# Side-chain swaps in a nanobody directed at a Parashewanella acetyltransferase

The surface covered by the binder consisted mainly of β-strands and their neighbouring loops, with a short stretch of helix, and it mixed charged, aromatic and aliphatic side chains. It belonged to the [ribosomal protein bS18]-alanine N-acetyltransferase of Parashewanella, and the binder was a 119-residue nanobody. All structures and binding effects described here were computed, and none was measured.

Target sequence: MNTTAQNQFKFVTTKKQHLEQILEIENSAHSYPWSESNLSSCFSRLYHNTGVELNGKLVAFSIIHQVVDESTLMDICVHPNYQGFGFGKQLLIHAIDQAKNRNSAVMMLEVRASNHKALSLYEHLGFTETHRRKEYYQADSKREDAIMMELRFD

Starting binder: QVQLQESGGGLVQAGGSLRLSCAASGSSIIFYLMGWYRQAPGKLRELVAAITRRGSTNYADSVKGRFTISRDNAKNTVYLQMNSLKAEDTAVYYCNALDVGPGGPGNYWGQGTQVTVSS

Modelled complex:
């Protein structure tokens, strides 16, 4: 029963010292992981970074960017060994609440069109599609659309 | 990848006005948080103004009430209207686009345009 694991977890602010753990989670969970450079660039003033910690171990993280009243979920990731216990949903709900507390009017995100699990979660939480970004990359690469979504708080 | 080209800089007398333009190509600016930064000699690059994808704006305290950022998504262009210019506004001004798409954040910069305010 995963209730006990959820009751023992805590949210922590992630900082540059967590970068190695964040990179491990990112590389293990995503088919198209961010580079270390991109992850490390997200520890500046406009970023609001949270992790889920179990027994001192980081098992999930989120990266939120916010300017004025516009927040963006830049990345959210749960280590494969800890998926299926609701940590991703809990972390996203937490991020939404924190953005509201910072007077955000909206949370925006982009998700790969093939990521049906994330799409289902976002739609369940009330996110709606606003735009699609058609293929951006070189013709010799496999490409897919990015779906832009938003959740309005106003 | 978005490419950014600034224009509209130059020499202007104190109290005067300039309008900077940032023309984007290669991608639509609707996907980007857009901004203007400036760097004076011997100083770090600093944010001057930002405009969100939804049109909300943020300004450095030193320019509030004098500068206005705007975006024209149809023309793929961002503007900085600079009024009541002061000698302290002398700097190279850079356009910035922040992309939050798949594959991580991307910051894209223009080459910069010089603004010189003479007393």
């Amino acid at each position: 029963m995963n209730t006990t694991a959820q009751n023992q977890f805590k949210f922590v602010t992630t900082k540059k010292q967590h970068l190695e753990q964040i990179l491990e989670i990112e590389n293990s969970a995503h088919s198209y992981p961010w580079s270390e450079s991109n992850l490390s660039s997200c520890f500046s003033r406009l970023y609001h970074n949270t992790g889920v910690e179990l027994n001192g171990k980081l098992v999930a993280f989120s990266i939120i960017h916010q300017v004025v009243d516009e927040s963006t979920l830049m990345d959210i990731c749960v280590h494969p060994n800890y998926q299926g216990f609701g940590f991703g949903k809990q972390l996203l709900i937490h991020a939404i609440d924190q953005a509201k507390n910072r007077n955000s009017a909206v949370m925006m995100l982009e998700v790969r069109a093939s990521n049906h699990k994330a799409l289902s979660l976002y739609e369940h939480l009330g996110f709606t599609e606003t735009h699609r970004r058609k293929e951006y990359y070189q013709a010799d690469s496999k490409r897919e659309d990015a779906i832009m979504m938003e959740l309005r708080f106003d | 990848q978005v490419q950014l080209q600034e224009s509209g800089g130059g020499l202007v007398q104190a109290g005067g006005s300039l309008r900077l333009s940032c023309a984007a190509s290669g991608s639509s600016i609707i996907f980007y948080l857009m901004g203007w930064y400036r760097q004076a000699p011997g100083k770090l690059r600093e944010l001057v103004a930002a405009i969100t994808r939804r049109g909300s704006t943020n300004y450095a305290d030193s320019v509030k009430g004098r500068f206005t950022i705007s975006r024209d998504n149809a023309k793929n262009t961002v503007y900085l209207q600079m009024n009541s210019l002061k000698a302290e506004d002398t700097a190279v001004y850079y356009c910035n686009a922040l992309d939050v798409g798949p594959g991580g954040p991307g910051n894209y910069w223009g080459q910069g345009t010089q603004v010189t305010v003479s007393s």

Residues were numbered sequentially along each chain, without an antibody numbering scheme. Every swap was made in the binder, and each trial was built on and compared with the incumbent, the best design up to that point.

## Trial 1: F31I

The binder with F31I was predicted to bind far less avidly than the starting design, which remained the incumbent. In CDR1, F31 had rested against target R133 and M148, whereas isoleucine reached only R133. Binder T52 also lost its hydrogen bond to target E70. A flat ring probably covered the arginine and methionine better than a short, branched chain.

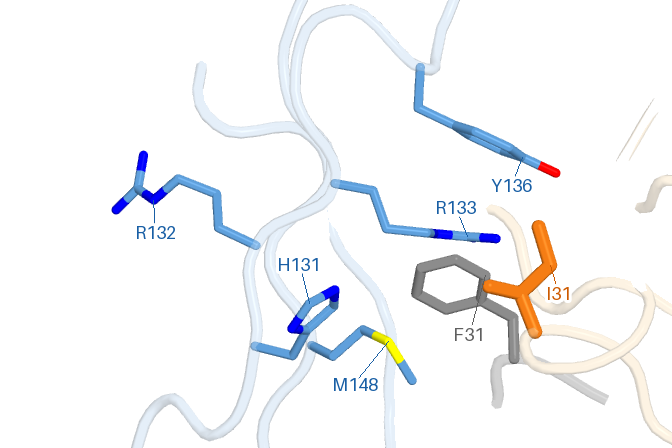
F31I near target R133 and M148, with the old side chain in gray, the new one in orange and target residues in blue. The close-ups each come from a single predicted structure, whose polar contacts are dashed; the text counts only contacts that most of the models share.

## Trial 2: P102S

Set against the incumbent, the P102S variant bound more tightly in the prediction and was carried forward. This CDR3 proline had leaned on target E110. Serine instead hydrogen-bonded to target Y137 and, through its backbone, to target W34. Its hydroxyl and backbone NH, both absent from proline, may have suited the polar groups here.

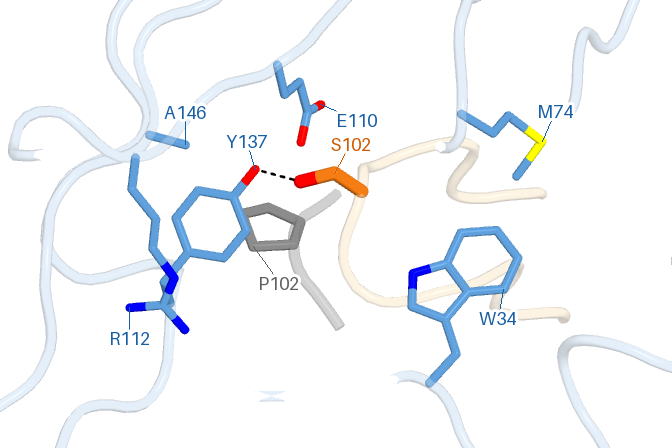
P102S with target W34, E110 and Y137.

## Trial 3: S102N

S102N led to a predicted loss of affinity, and serine was retained. Asparagine hydrogen-bonded to target R112 and lay against target Y137, while binder F31 picked up target H131. However, the bonds to target W34 and Y137 disappeared, suggesting that the longer amide could not reproduce serine's geometry.

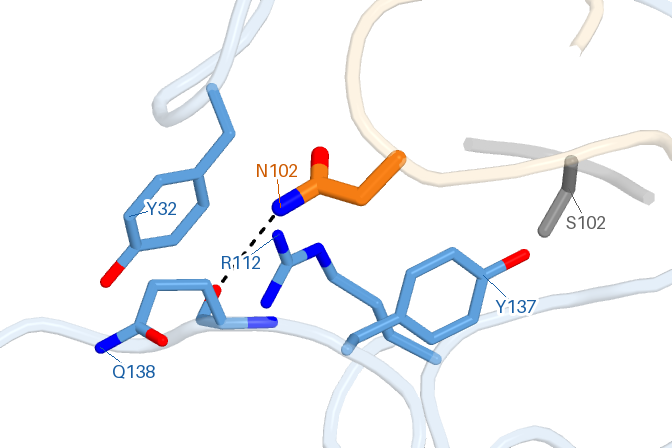
S102N with target R112 and Y137, the old binder laid onto the new pose.

## Trial 4: G104H

With G104H, computed affinity fell far below that of the incumbent, and the swap was dropped. The CDR3 glycine had only grazed target W34, N38 and M74. Histidine settled against target Y137, and the pose shifted. Despite new contacts from binder L33 and N58, the R54 salt bridge to target E150, the V100 contact with target H65 and the S102 bond to target W34 were lost. The loop apparently accommodated the added bulk poorly.

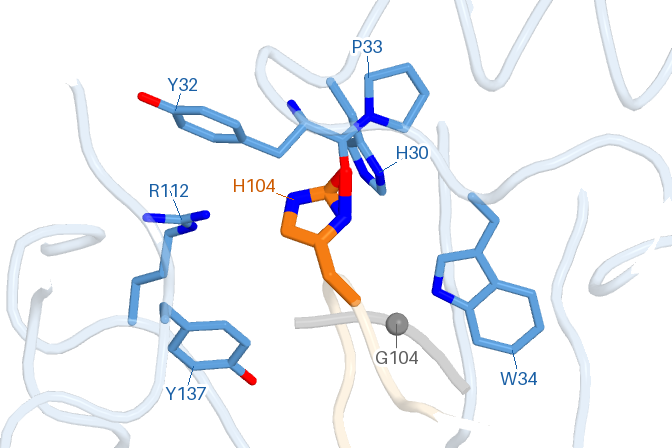
G104H with target W34 and Y137, the old binder laid onto the new pose.

## Trial 5: G106R

G106R yielded a binder expected to grip the target more firmly, and it became the incumbent. Neither residue at this CDR3 position made a lasting target contact. Nearby, binder G103 gained a backbone hydrogen bond to target N38, while P105 lost touch with that residue. An effect on loop shape was possible, but the contacts did not clearly explain the gain.

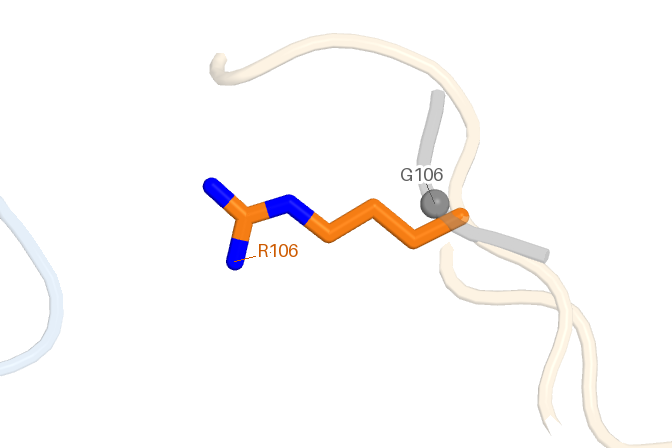
G106R, with no target residue close enough to be drawn.

## Trial 6: G103S

G103S left predicted binding essentially where it was, so the incumbent stood. Glycine and serine at this CDR3 position both hydrogen-bonded to target N38 through the backbone. That bond needed no particular side chain, and the hydroxyl found no partner on the target.

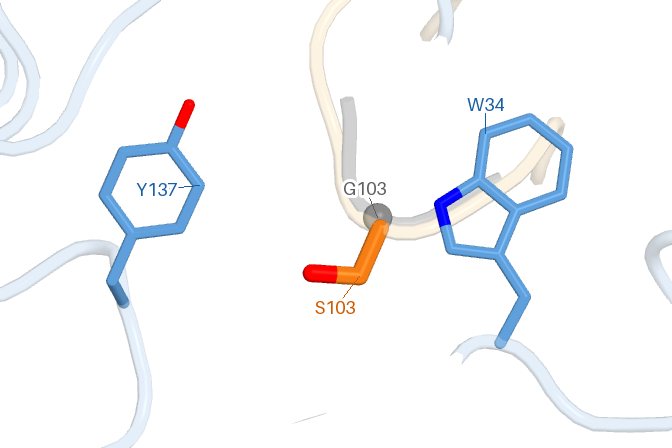
G103S with target W34 and Y137.

## Trial 7: F31S

The binder carrying F31S was expected to bind much less avidly and was set aside. Serine kept the contact with target R133 and hydrogen-bonded to target H131, but it gave up target M148. As with isoleucine, removing the broad aromatic face appeared costly, and a new polar bond did not compensate.

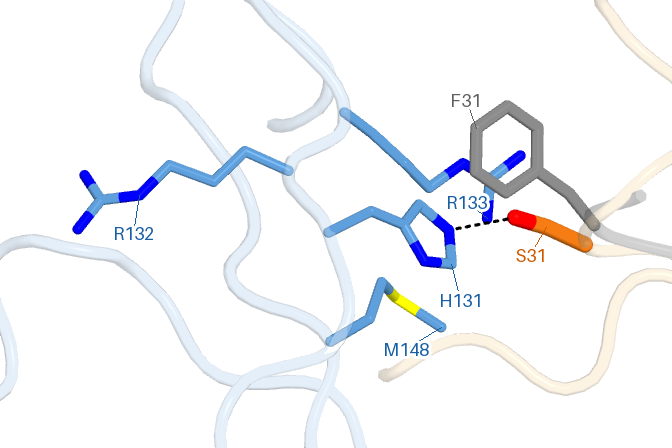
F31S with target H131, R133 and M148.

## Trial 8: D99E and V100W

The D99E and V100W variant bound far more weakly than the incumbent in the model and was not kept. In CDR3, glutamate preserved aspartate's salt bridge to target R133 and hydrogen bond to target Y136. Tryptophan, like valine, met target H65, T72 and M74. Binder S102, however, traded its bonds to target W34 and Y137 for one to R112. The larger residues may have displaced the loop, although their effects could not be separated.

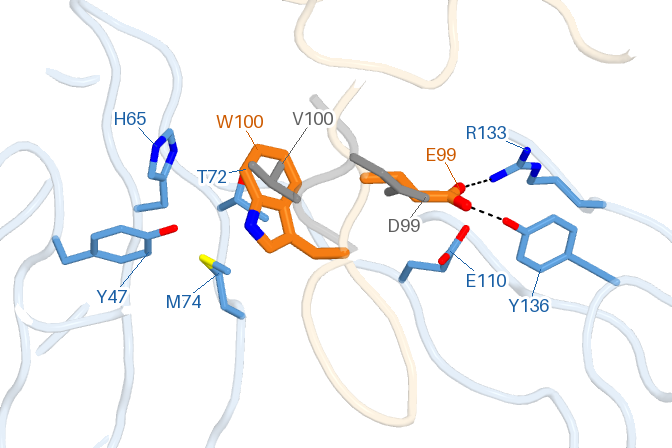
D99E and V100W with target H65, T72, M74, R133 and Y136.

## Trial 9: G104R

G104R brought a large predicted loss of affinity, and glycine stayed. Arginine pressed against target W34 and N38, which glycine had merely brushed, and the backbone bond of binder G103 moved from target N38 to W34. As with histidine, the result suggested that this position needed glycine's small size or backbone freedom.

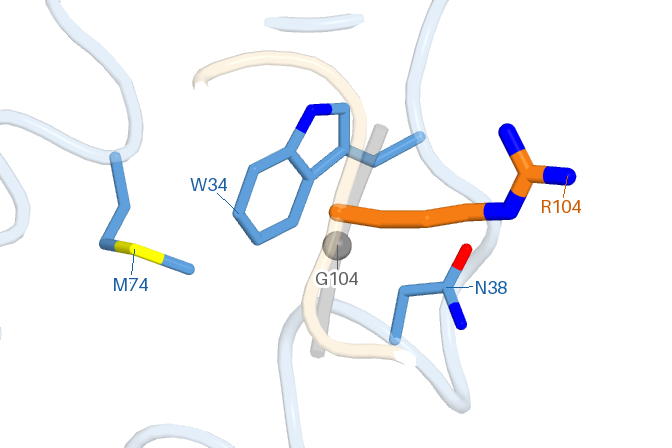
G104R with target W34, N38 and M74.

## Trial 10: P105W

For P105W, modelled affinity decreased sharply, leaving the incumbent unchanged. Tryptophan occupied the same largely nonpolar patch as the CDR3 proline, formed by target W34, C42 and M74. Some contacts appeared elsewhere, but binder I30, V100 and G103 lost their hold on target H131, H65 and N38, respectively. The compact, rigid proline probably fitted this patch with less disturbance.

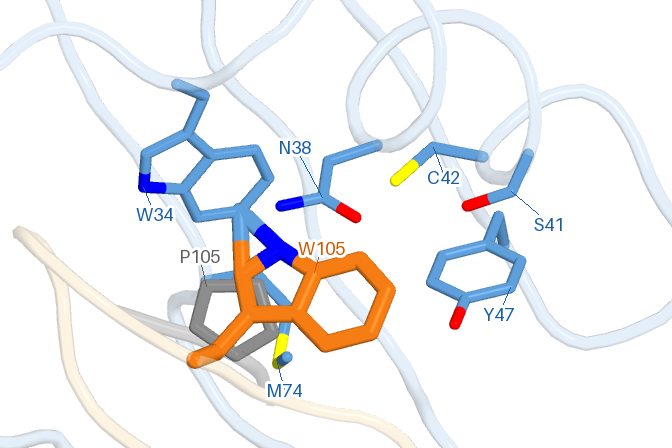
P105W with target W34, C42 and M74, the old binder laid onto the new pose.

## Trial 11: S102F and P105R

S102F with P105R gave a binder predicted to grip far less firmly, and both swaps were discarded. Phenylalanine kept the backbone bond to target W34 and touched target M74, D75 and Y137, but lacked serine's hydrogen bond to Y137. Arginine left target W34 and C42 and bonded to target S41 and Y47. Either the missing hydroxyl or the loss of proline's nonpolar fit could have contributed.

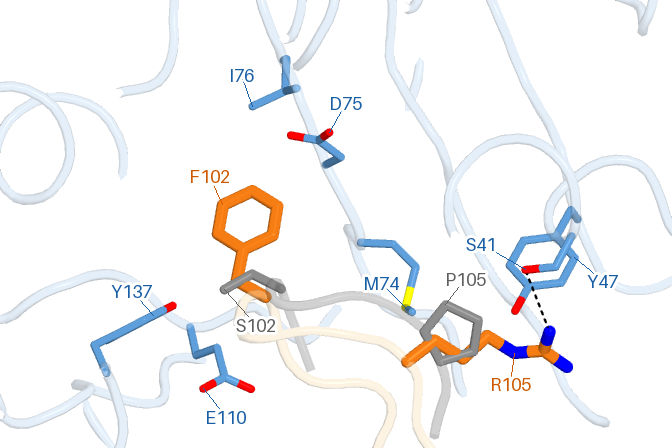
S102F and P105R with target S41, Y47, M74, D75 and Y137.

## Trial 12: R54Y and S102V

R54Y and S102V together pushed predicted binding downward and were not adopted. In CDR2, tyrosine hydrogen-bonded to target E150 but gave up arginine's salt bridge to target D154 and its contact with V106. Valine lay against target E110 and Y137 without serine's hydrogen bonds. Both sites lost polar interactions, so neither swap could be singled out.

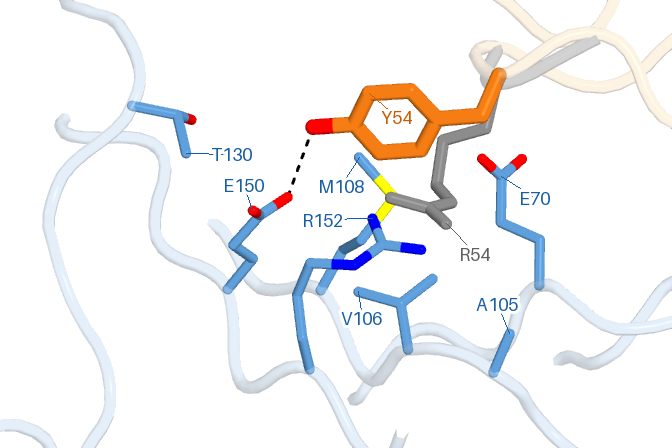
R54Y with target E70, V106, M108, E150 and R152.

## Trial 13: F31I and R54F

The binder with F31I and R54F was computed to bind far less avidly, and the incumbent was kept. This time I31 reached target H131, R133 and M148. F54 lay on target E70, V106 and M108, but lacked arginine's backbone bond to E70 and salt bridge to D154. Because F31I alone had already fared very poorly, the cost of R54F remained uncertain.

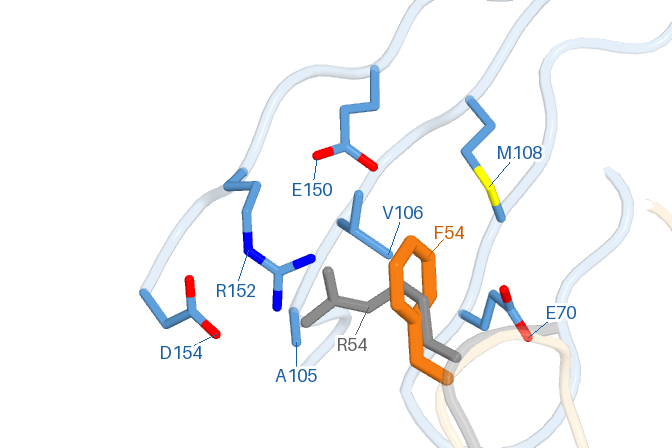
R54F with target E70, V106, M108 and D154.

## Trial 14: G104H

G104H, now on the background containing R106, was predicted to bind much more weakly than the incumbent and was again rejected. Histidine sat against target W34 and N38. Binder S102 gained a backbone bond to target E110 but lost those to W34 and Y137, and binder R54 lost its backbone bond to target E70. This supported the inference that bulk at position 104 disturbed neighbouring interactions.

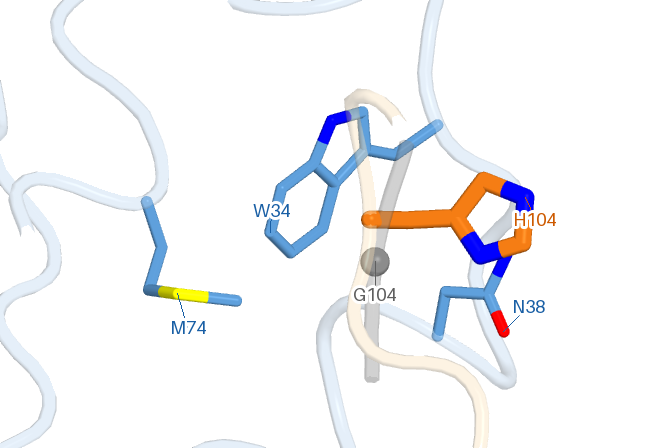
G104H with target W34, N38 and M74.

## Trial 15: D99S and G101S

D99S with G101S produced a large loss of computed affinity, and neither was carried forward. Aspartate had paired with target R133 and Y136, whereas S99 made no persistent contact. S101 met target E110, which the CDR3 glycine had only skimmed. Losing the salt bridge may have outweighed relief from the like charge of E110, although reduced loop flexibility at position 101 could also have mattered.

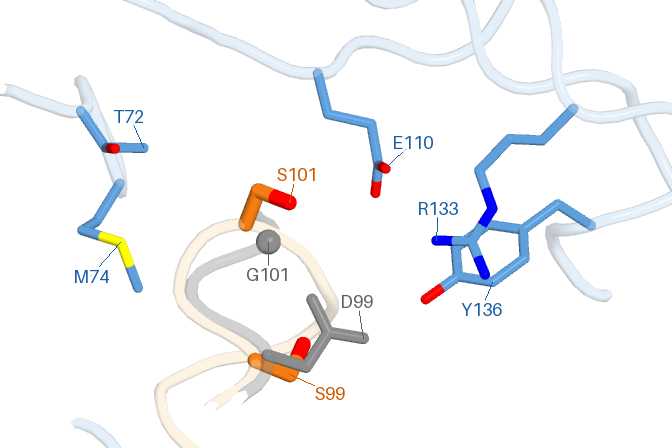
D99S and G101S with target E110, R133 and Y136.

## Trial 16: T52S and N58V

With T52S and N58V in CDR2, predicted affinity dropped far below that of the incumbent, which stayed in place. Serine retained threonine's hydrogen bond to target E70 but lost target V67, plausibly for lack of a methyl group. Position 58 made only glancing contact before and after, and binder G103 lost its bond to target N38. These modest changes did not fully explain so large an effect.

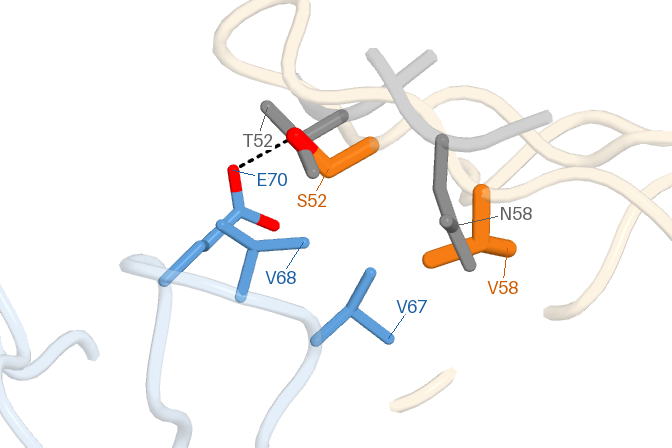
T52S and N58V with target V67, V68 and E70.

## Trial 17: L33I and G103L

L33I and G103L yielded a binder modelled to grip more firmly, and it replaced the incumbent. In CDR1, isoleucine kept leucine's contact with target V67. L103 preserved the backbone bond to target N38 and added contacts with target Y136 and Y137, whose rings offered a suitable surface for an aliphatic chain. Binder S102 gained a backbone bond to target E110, while D99 lost its bond to target Y136. The tyrosine contacts were a plausible source of the gain, but neither swap was tested alone.

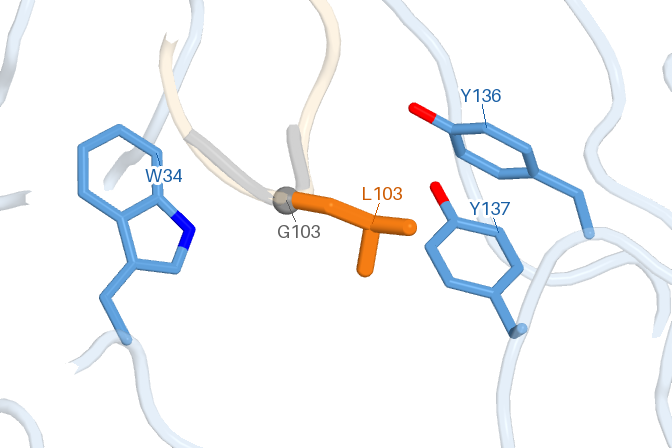
G103L with target W34, Y136 and Y137.

## Trial 18: F31M and S102G

F31M and S102G moved predicted binding downward, so the incumbent was retained. Methionine touched target R133 and M148, as phenylalanine had, and added H131, while binder I30 and I33 lost their contacts with target H131 and V67. Glycine kept the backbone bonds to target W34 and E110 but lacked serine's side-chain bonds to E110 and Y137. The missing ring, the missing hydroxyl or both could have been responsible.

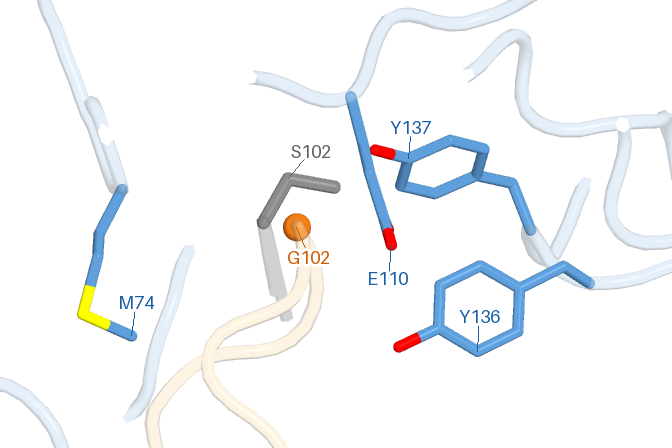
S102G with target E110, Y136 and Y137.

## Final design

The best design came from trial 17 and carried L33I, P102S, G103L and G106R. It was predicted to bind far better than the starting nanobody, with a confidently modelled interface.

Final binder: QVQLQESGGGLVQAGGSLRLSCAASGSSIIFYIMGWYRQAPGKLRELVAAITRRGSTNYADSVKGRFTISRDNAKNTVYLQMNSLKAEDTAVYYCNALDVGSLGPRNYWGQGTQVTVSS

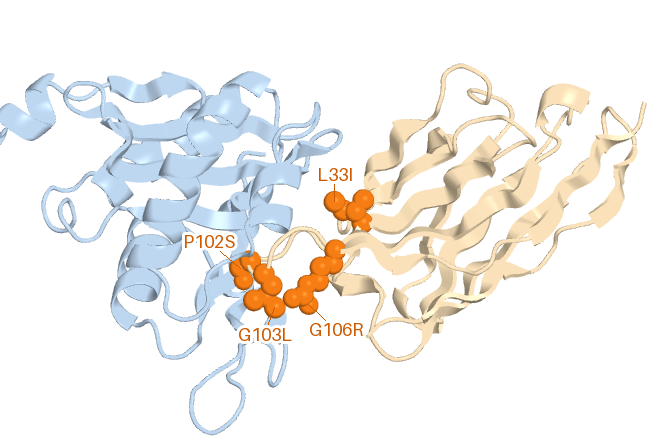
The whole final complex, with the target in pale blue, the binder in pale orange and side chains that differ from the start as orange spheres.

## What the predictions favored at this surface

In CDR1, the predictions favored an aromatic F31 over target R133 and M148, with an aliphatic residue at 33 against target V67. In CDR2, binder T52, R53 and R54 all hydrogen-bonded to target E70. R53 also formed a salt bridge with it, and R54 did so with target E150 and D154. Hydrogen-bonding and basic side chains therefore seemed suited to this acidic region, although none was varied alone.

In CDR3, the favored arrangement placed an acidic D99 opposite target R133, a compact V100 on target H65, T72 and M74, and the small hydroxyl of S102 by target E110 and Y137. L103, adopted alongside I33, covered target Y136 and Y137, and P105 sat on target W34, C42 and M74. R106 was preferred despite making no steady contact.

The clearest changes to avoid were removing the ring at 31, replacing G104 with a bulky residue and enlarging P105 to tryptophan. Extra contacts from a larger side chain generally did not improve predicted binding when the existing hydrogen bonds of CDR3 were lost.